The binder covered a mostly helical surface of a bacterial RidA family protein. One helical stretch of this surface presented arginine and lysine side chains, another offered a tyrosine among small nonpolar and polar residues, and loops bearing aspartates lay at the margins.

Target sequence: MEKQSVKAVSTKEAPAAIGPYSQGVVAGDFLFISGQLALDPKSGEFIDGDITAMTRQVIRNVKAIAQSAGGDLDKVVKTTLYLADMGDFGAVNEVYAQYFKGVLPARAVVQAAALPKGGRIEMEAIVKLT

Starting minibinder, 88 residues: MSEEEDEEKAKELSERIKELGDKINVDVVKTMDNGKTMYEAAVTVKPKGGPVKAVIVEAPTKKEALEKLVKMIEEILKKMEEKAKALQ

Structure prediction before any mutation:
Amino acid sequence: MEKQSVKAVSTKEAPAAIGPYSQGVVAGDFLFISGQLALDPKSGEFIDGDITAMTRQVIRNVKAIAQSAGGDLDKVVKTTLYLADMGDFGAVNEVYAQYFKGVLPARAVVQAAALPKGGRIEMEAIVKLT
Amino acid sequence: MSEEEDEEKAKELSERIKELGDKINVDVVKTMDNGKTMYEAAVTVKPKGGPVKAVIVEAPTKKEALEKLVKMIEEILKKMEEKAKALQ
Repeated sequence: MEKQSVKAVSTKEAPAAIGPYSQGVVAGDFLFISGQLALDPKSGEFIDGDITAMTRQVIRNVKAIAQSAGGDLDKVVKTTLYLADMGDFGAVNEVYAQYFKGVLPARAVVQAAALPKGGRIEMEAIVKLT
Repeated sequence: MSEEEDEEKAKELSERIKELGDKINVDVVKTMDNGKTMYEAAVTVKPKGGPVKAVIVEAPTKKEALEKLVKMIEEILKKMEEKAKALQ
């Protein structure tokens, strides 16, 4: 009897999963990265800073998880951004554009009524590993 | 250049970046690129009366990353000031 074909991904370079979820899950050619908040990977606390600093930290956390599975940001094919306030989109987008170049991922951006831990930005991503 | 000299220069450049605008957010972190350790220096600048600008650079050393960052920011701010004068 074979084990499941999916496997969890974990790295100390991104915030630890502190609940019933994985940082990421590999299924076939794809890595599914859990929504990332602007948490410091070591402390697990929100970083100090404005929305642009928070956006950088969110993307760095996504990058770390992608790298732990053998990918990188250039292999991200889909992002979804959740904002507490759509008024932040311009600043978020300016930062986002510095990290995603070349073939740009498919993207959705939505304002949520609330984010976990009172966050201001969350990003989930899908990576094509091969 | 020694690691201590790199740290001193990085600190000096960080202070210069903070003096370029009214609201500046700056950090430097270790990252990976093609399996090699790199340093990512990032800044967001909110010039008075202008749009937010974000600049992110990478280099093999922290000093080099900050030097690239300062140079790029100085050019951006210079262009913004020139455009503002032209509208007067």

All structures and outcomes described here were computed, and none was checked by experiment.

The starting binder met the target with three β-strands. On the first, Asp27 formed salt bridges with target Arg56 and Arg60, while Asn25 and Thr31 hydrogen-bonded to target Arg56 and Lys63, respectively. On the second, Glu40 engaged target Arg60 and Tyr99, and Thr44 lay against target Thr52. On the third, Ala54 and Ile56 covered the target's helix between Glu94 and Tyr99, and Glu58 paired with target Lys63. Each variant was made from, and compared with, the best design up to that point, called the parent.

## Variant 1: T31D/A54N

T31D/A54N ranked far worse than the parent. Binder Thr31 had hydrogen-bonded to target Lys63, and binder Ala54 had rested against target Glu94 and Val95 while its backbone bonded to Gln98. The variant could not be placed reliably on the target, so its contacts were unknown. Asparagine may have been too large and polar for the alanine's niche, but the two substitutions could not be judged separately.

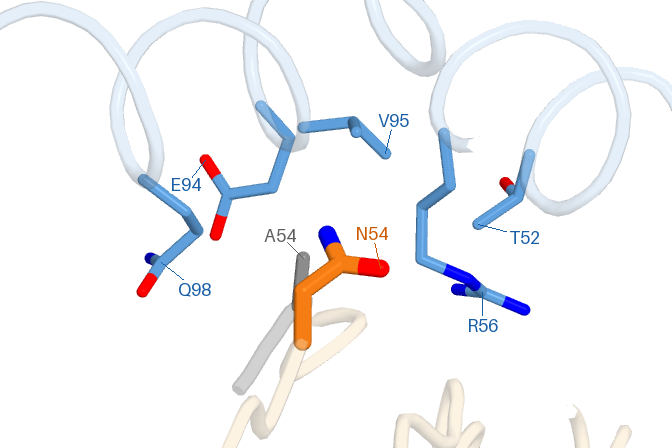
A54N is shown with target Arg56, Glu94, Val95 and Gln98, with the old side chain in gray, the new one in orange and target residues in blue. Throughout, dashed lines are the polar contacts of just the one model drawn; a bond that most other predictions lack is treated as absent in the text.

## Variant 2: T44Q

Predicted binding was weaker with T44Q. On the binder's second strand, threonine had lain against target Thr52 and hydrogen-bonded to both Thr52 and Arg56, whereas glutamine kept only the bond to Thr52. Binder Asn25 also lost its contacts with target Ala53 and Arg56, and binder Asp27 its bridge to Arg60, although binder residues 32 to 34 gained contacts with target Glu13 and Gln67. A compact, β-branched residue probably suited this strand better than a long, flexible one.

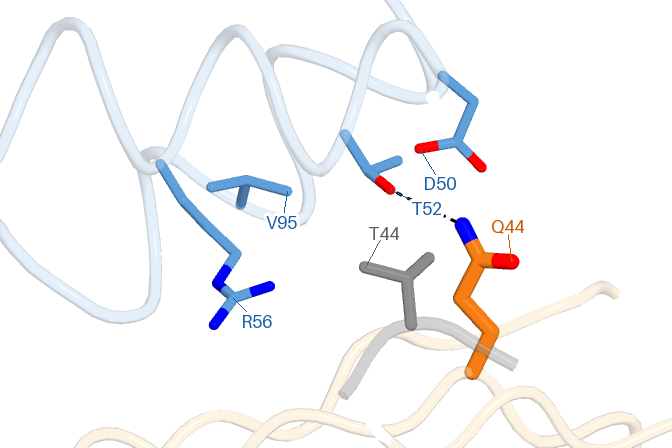
T44Q is shown with target Asp50, Thr52, Arg56 and Val95.

## Variant 3: T44D

T44D was disfavored by the calculation. Aspartate preserved the packing and hydrogen bond with target Thr52 and formed a salt bridge with target Arg56, while binder Asn25 lost its bond to that arginine. The new charge pair evidently did not repay the cost, perhaps because aspartate, like glutamine, lacks the branching that makes threonine a good strand residue.

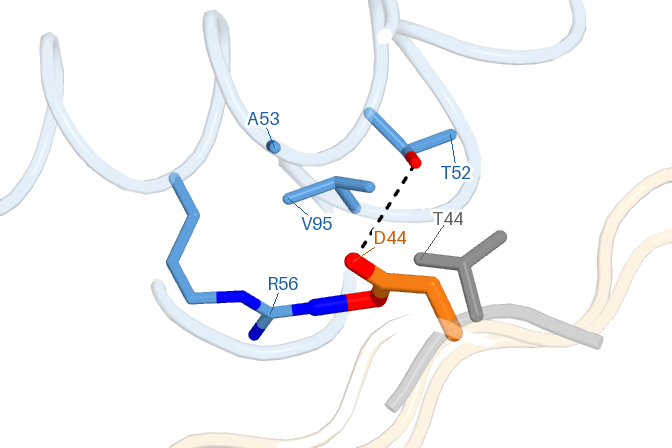
T44D appears beside target Thr52, Ala53, Arg56 and Val95.

## Variant 4: D22V

D22V came out ahead in the prediction and became the parent. Neither side chain at this first-strand position made a lasting contact with the target. Elsewhere, binder Met32 gained contact with target Glu13, and binder Asp33 with target Lys63 and Gln67, while binder Asn25 parted from target Ala53 and Arg56, and binder Asp27 from Arg60. Much the same shift had accompanied T44Q, so the contacts did not explain the gain. Valine's preference for β-structure may have steadied the strand.

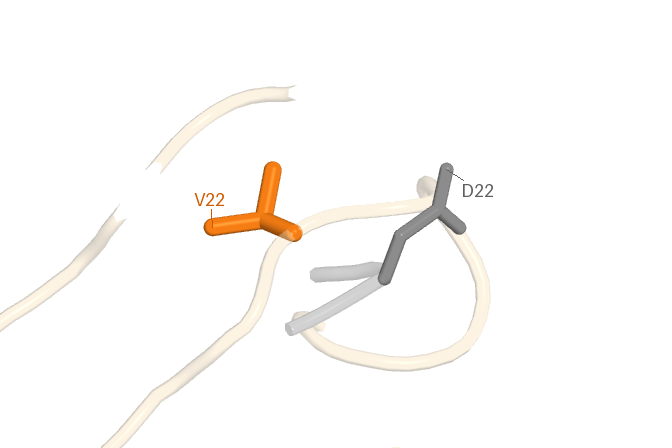
D22V is shown with the old binder laid onto the new pose and no target residue near enough to draw.

## Variant 5: D27H/E40R

The calculation strongly disfavored D27H/E40R. In the parent, binder Asp27 had paired with target Arg56, and binder Glu40 with both Arg56 and Arg60. The variant removed both negative charges, introduced a positive one and yielded no dependable model of the complex. Charge mismatch with the arginines was a likely cause, though each substitution's share was unresolved.

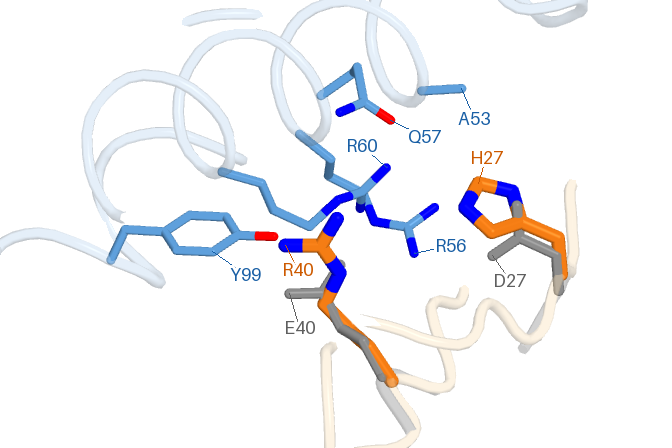
D27H/E40R is laid onto the parent's pose, near target Arg56, Arg60 and Tyr99.

## Variant 6: E40W

With E40W, predicted binding was far weaker. Besides bridging to the target's arginines, binder Glu40 had hydrogen-bonded to target Tyr99 and lain against it. No trustworthy binding arrangement emerged with tryptophan. An aromatic ring can pack against tyrosine or arginine, but here it probably could not make up for the missing carboxylate.

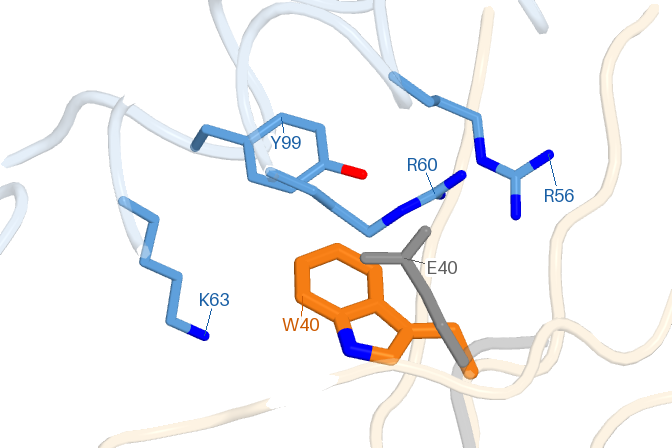
E40W is laid onto the parent's pose, with target Arg56, Arg60, Lys63 and Tyr99.

## Variant 7: N25Q/N34D

N25Q/N34D fell far behind the parent in the prediction. Binder Asn25 had only grazed target Asp50, and glutamine made similarly faint contact with Asp50 and Thr52. In a binder loop, Asp34 retained the backbone hydrogen bond to target Gln67 but lost the asparagine's packing against it. These small differences did not account for so large a drop, and neither substitution could be singled out.

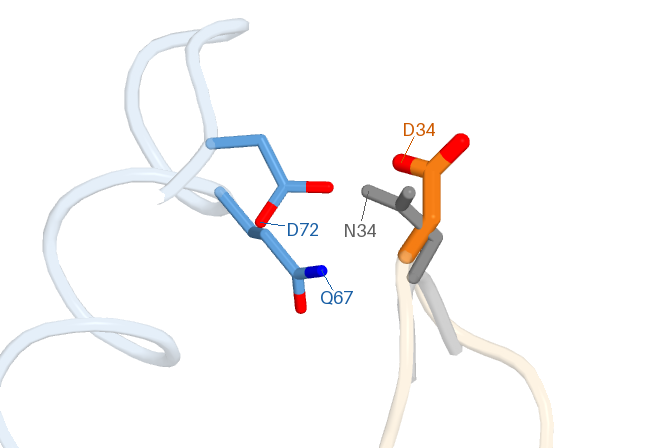
N34D is shown with target Gln67 and Asp72.

## Variant 8: E40F/V55W

The E40F/V55W variant was expected to be a much weaker binder. Phenylalanine removed the carboxylate that had engaged target Arg56, Arg60 and Tyr99, while tryptophan replaced a third-strand valine that had merely brushed target Gln98. The position of the binder on the target became uncertain. Loss of the acid was a plausible cause, given E40W, but bulk at binder position 55 could also have contributed.

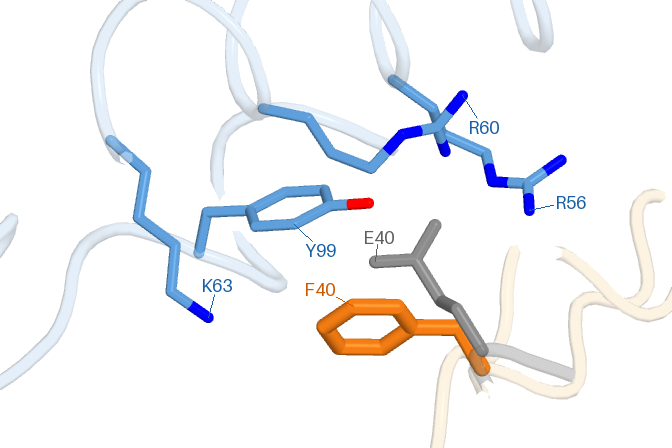
E40F is superimposed on the parent's pose, beside target Arg56, Arg60, Lys63 and Tyr99.

## Variant 9: V29I/V52G

V29I/V52G ranked much worse. Binder Val29, on the first strand, had lightly touched target Arg56 and Arg60, and binder Val52, in a loop, had sat against target Ala91. No reliable complex was obtained. Glycine would remove that nonpolar contact and could loosen the loop, whereas isoleucine might crowd the arginines, and the result did not distinguish these possibilities.

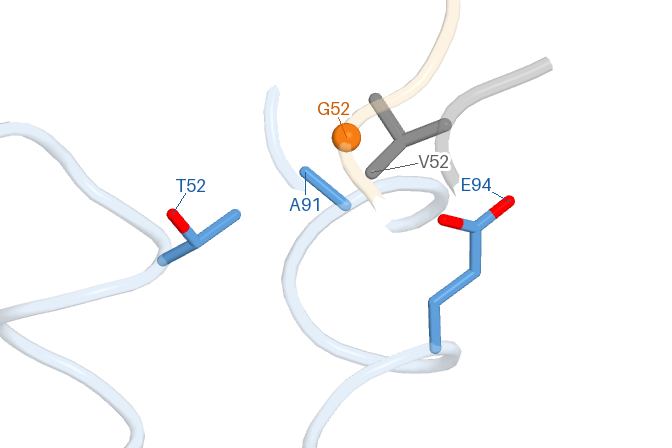
The binder's V52G is shown with target Thr52, Ala91 and Glu94.

## Variant 10: V26Y

V26Y was favored by the calculation and was carried forward with D22V. Valine at this first-strand position had made no persistent target contact, and tyrosine only just reached target Arg56. Its neighbors changed more: binder Asn25 gained hydrogen bonds to target Thr52 and Arg56, and binder Asp27 recovered its bridge to Arg60. Binder Met32 and Asp33 gave up the contacts acquired with D22V. The tyrosine may therefore have acted indirectly, by adjusting how the strand sat on the target.

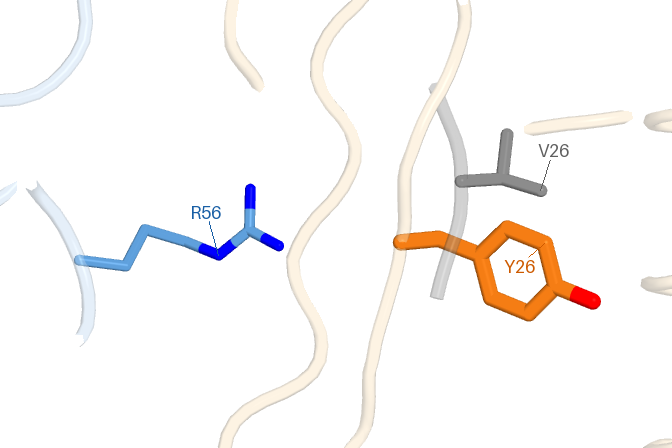
V26Y is shown with target Arg56.

## Variant 11: D33K/I56M

Predicted binding was stronger with D33K/I56M, and both substitutions entered the parent. Binder Asp33 had been close to the like-charged target Asp72, whereas lysine made only a glancing contact with target Gln67. On the third strand, binder Met56 kept the isoleucine's packing against target Gln98 and Tyr99, lost that against target Arg56 and added a backbone hydrogen bond to Gln98. Binder Met32 lost its backbone bond to target Lys63. Relief of charge repulsion, a better third-strand fit or both could have produced the gain.

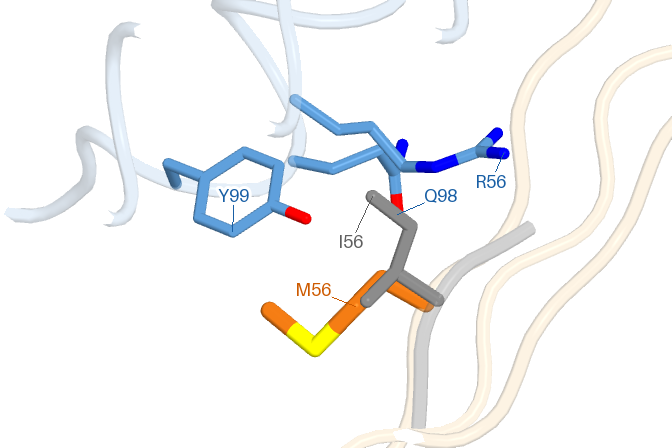
The binder's I56M appears with target Arg56, Gln98 and Tyr99.

## Variant 12: N25R

N25R came out far behind in the prediction. In this parent, binder Asn25 hydrogen-bonded to target Asp50, Thr52 and Arg56. Arginine instead reached the backbone of target Asp48 and leaned on Ala53. Binder Asp27 also lost its bridge to target Arg56, and binder Thr44 its bond to target Thr52. The long, positive side chain apparently disturbed a polar network that the short amide had fitted.

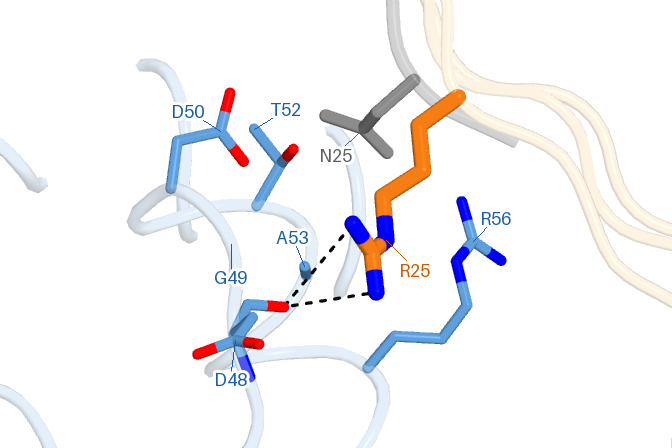
N25R is shown with target Asp48, Asp50, Thr52, Ala53 and Arg56.

## Variant 13: A54E

A54E was heavily disfavored by the calculation. Binder Ala54 had fitted closely against target Glu94 and Val95, and with glutamate there was no well-defined placement on the target. Repulsion from Glu94 was possible, but limited space offered an explanation that also fitted the earlier variant containing neutral Asn54.

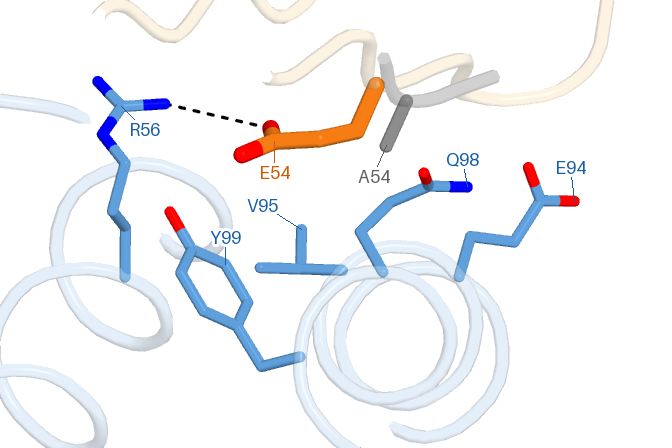
A54E is shown among target Glu94, Val95, Gln98 and Tyr99.

## Variant 14: E40F

On its own, E40F ranked far worse than the parent. Binder Glu40 had bridged to target Arg60 and both bonded to and rested on Tyr99, whereas the phenylalanine variant could not be positioned with confidence. E40F thus did not need V55W to be damaging. Together with E40W and D27H/E40R, this suggested that the site called for a carboxylate and accommodated large replacements poorly.

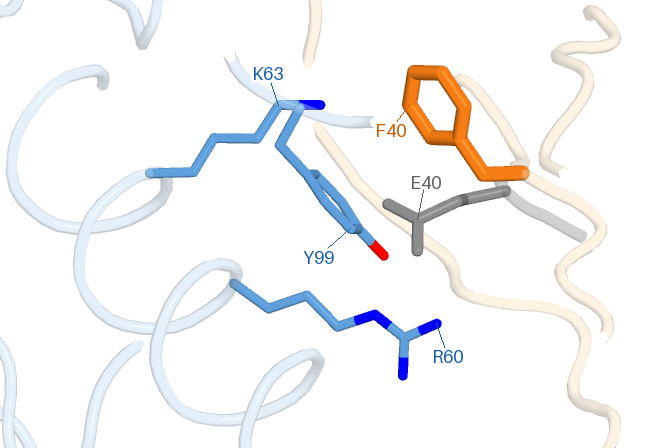
E40F is laid onto the parent's pose, with target Arg60, Lys63 and Tyr99.

## Variant 15: M56S

M56S weakened predicted binding. Serine kept the backbone hydrogen bond to target Gln98, but the methionine's packing against Gln98 and Tyr99 disappeared. Because isoleucine had also supplied that packing, this binder position probably needed a sizable nonpolar side chain.

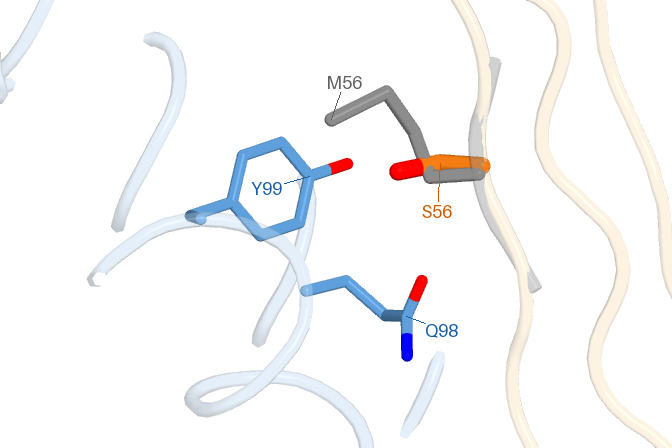
M56S is shown with target Gln98 and Tyr99.

## Variant 16: V43F

The V43F variant was expected to bind much more weakly than the parent. Both valine and phenylalanine at this second-strand position made only marginal contact with target Arg56, so the interface offered no explanation. Side chains alternate between the faces of a strand, and binder Ala42 and Thr44 faced the target. The larger ring may therefore have crowded the binder's own core.

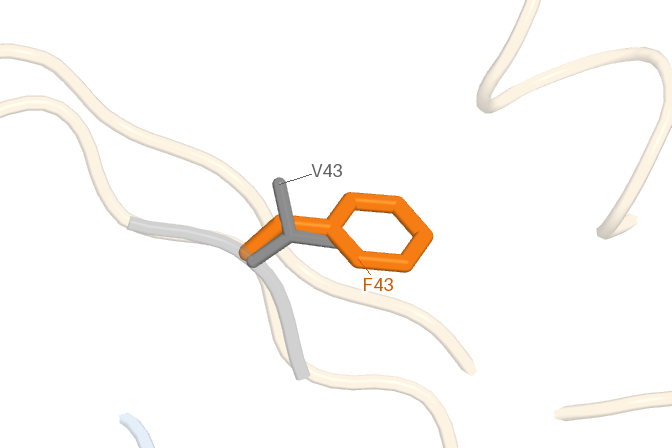
V43F is shown with no target residue close enough to draw.

## The final design and the target's preferences

The best design was variant 11, carrying D22V/V26Y/D33K/I56M. It ranked far better than the start, and its interface was predicted with confidence.

Final sequence: MSEEEDEEKAKELSERIKELGVKINYDVVKTMKNGKTMYEAAVTVKPKGGPVKAVMVEAPTKKEALEKLVKMIEEILKKMEEKAKALQ

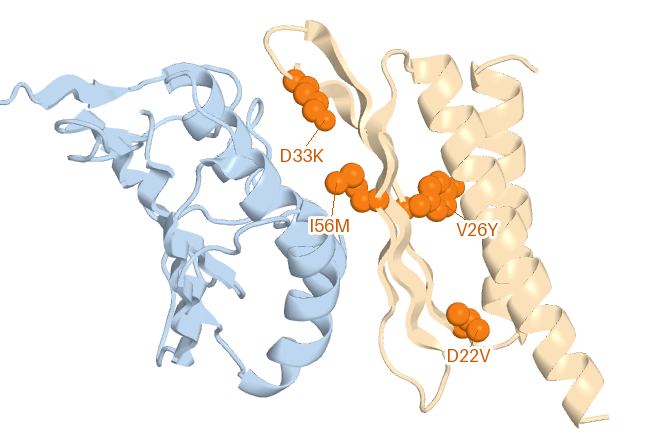
The whole final complex is shown with the target in pale blue, the binder in pale orange and side chains that differ from the start as orange spheres.

The predictions favored a sheet that met the target's basic residues with acids: binder Asp27 opposite target Arg56 and Arg60, Glu40 opposite Arg60 and Tyr99, and Glu58 opposite Lys63. Short polar residues suited the area around target Thr52, with asparagine at binder position 25 and threonine at 44. Against the helix bearing target Tyr99, the preferred design had valine at binder position 52, a small alanine at 54 and a larger nonpolar residue at 56. Val22 and Tyr26 in the binder were favored despite little or no direct contact, and Lys33 was favored as part of a pair with Met56.

The predictions argued against aromatic residues, and probably positive ones, at binder position 40. They also disfavored longer side chains at 25 and 54, glutamine or aspartate at 44, serine at 56 and a bulky ring at 43.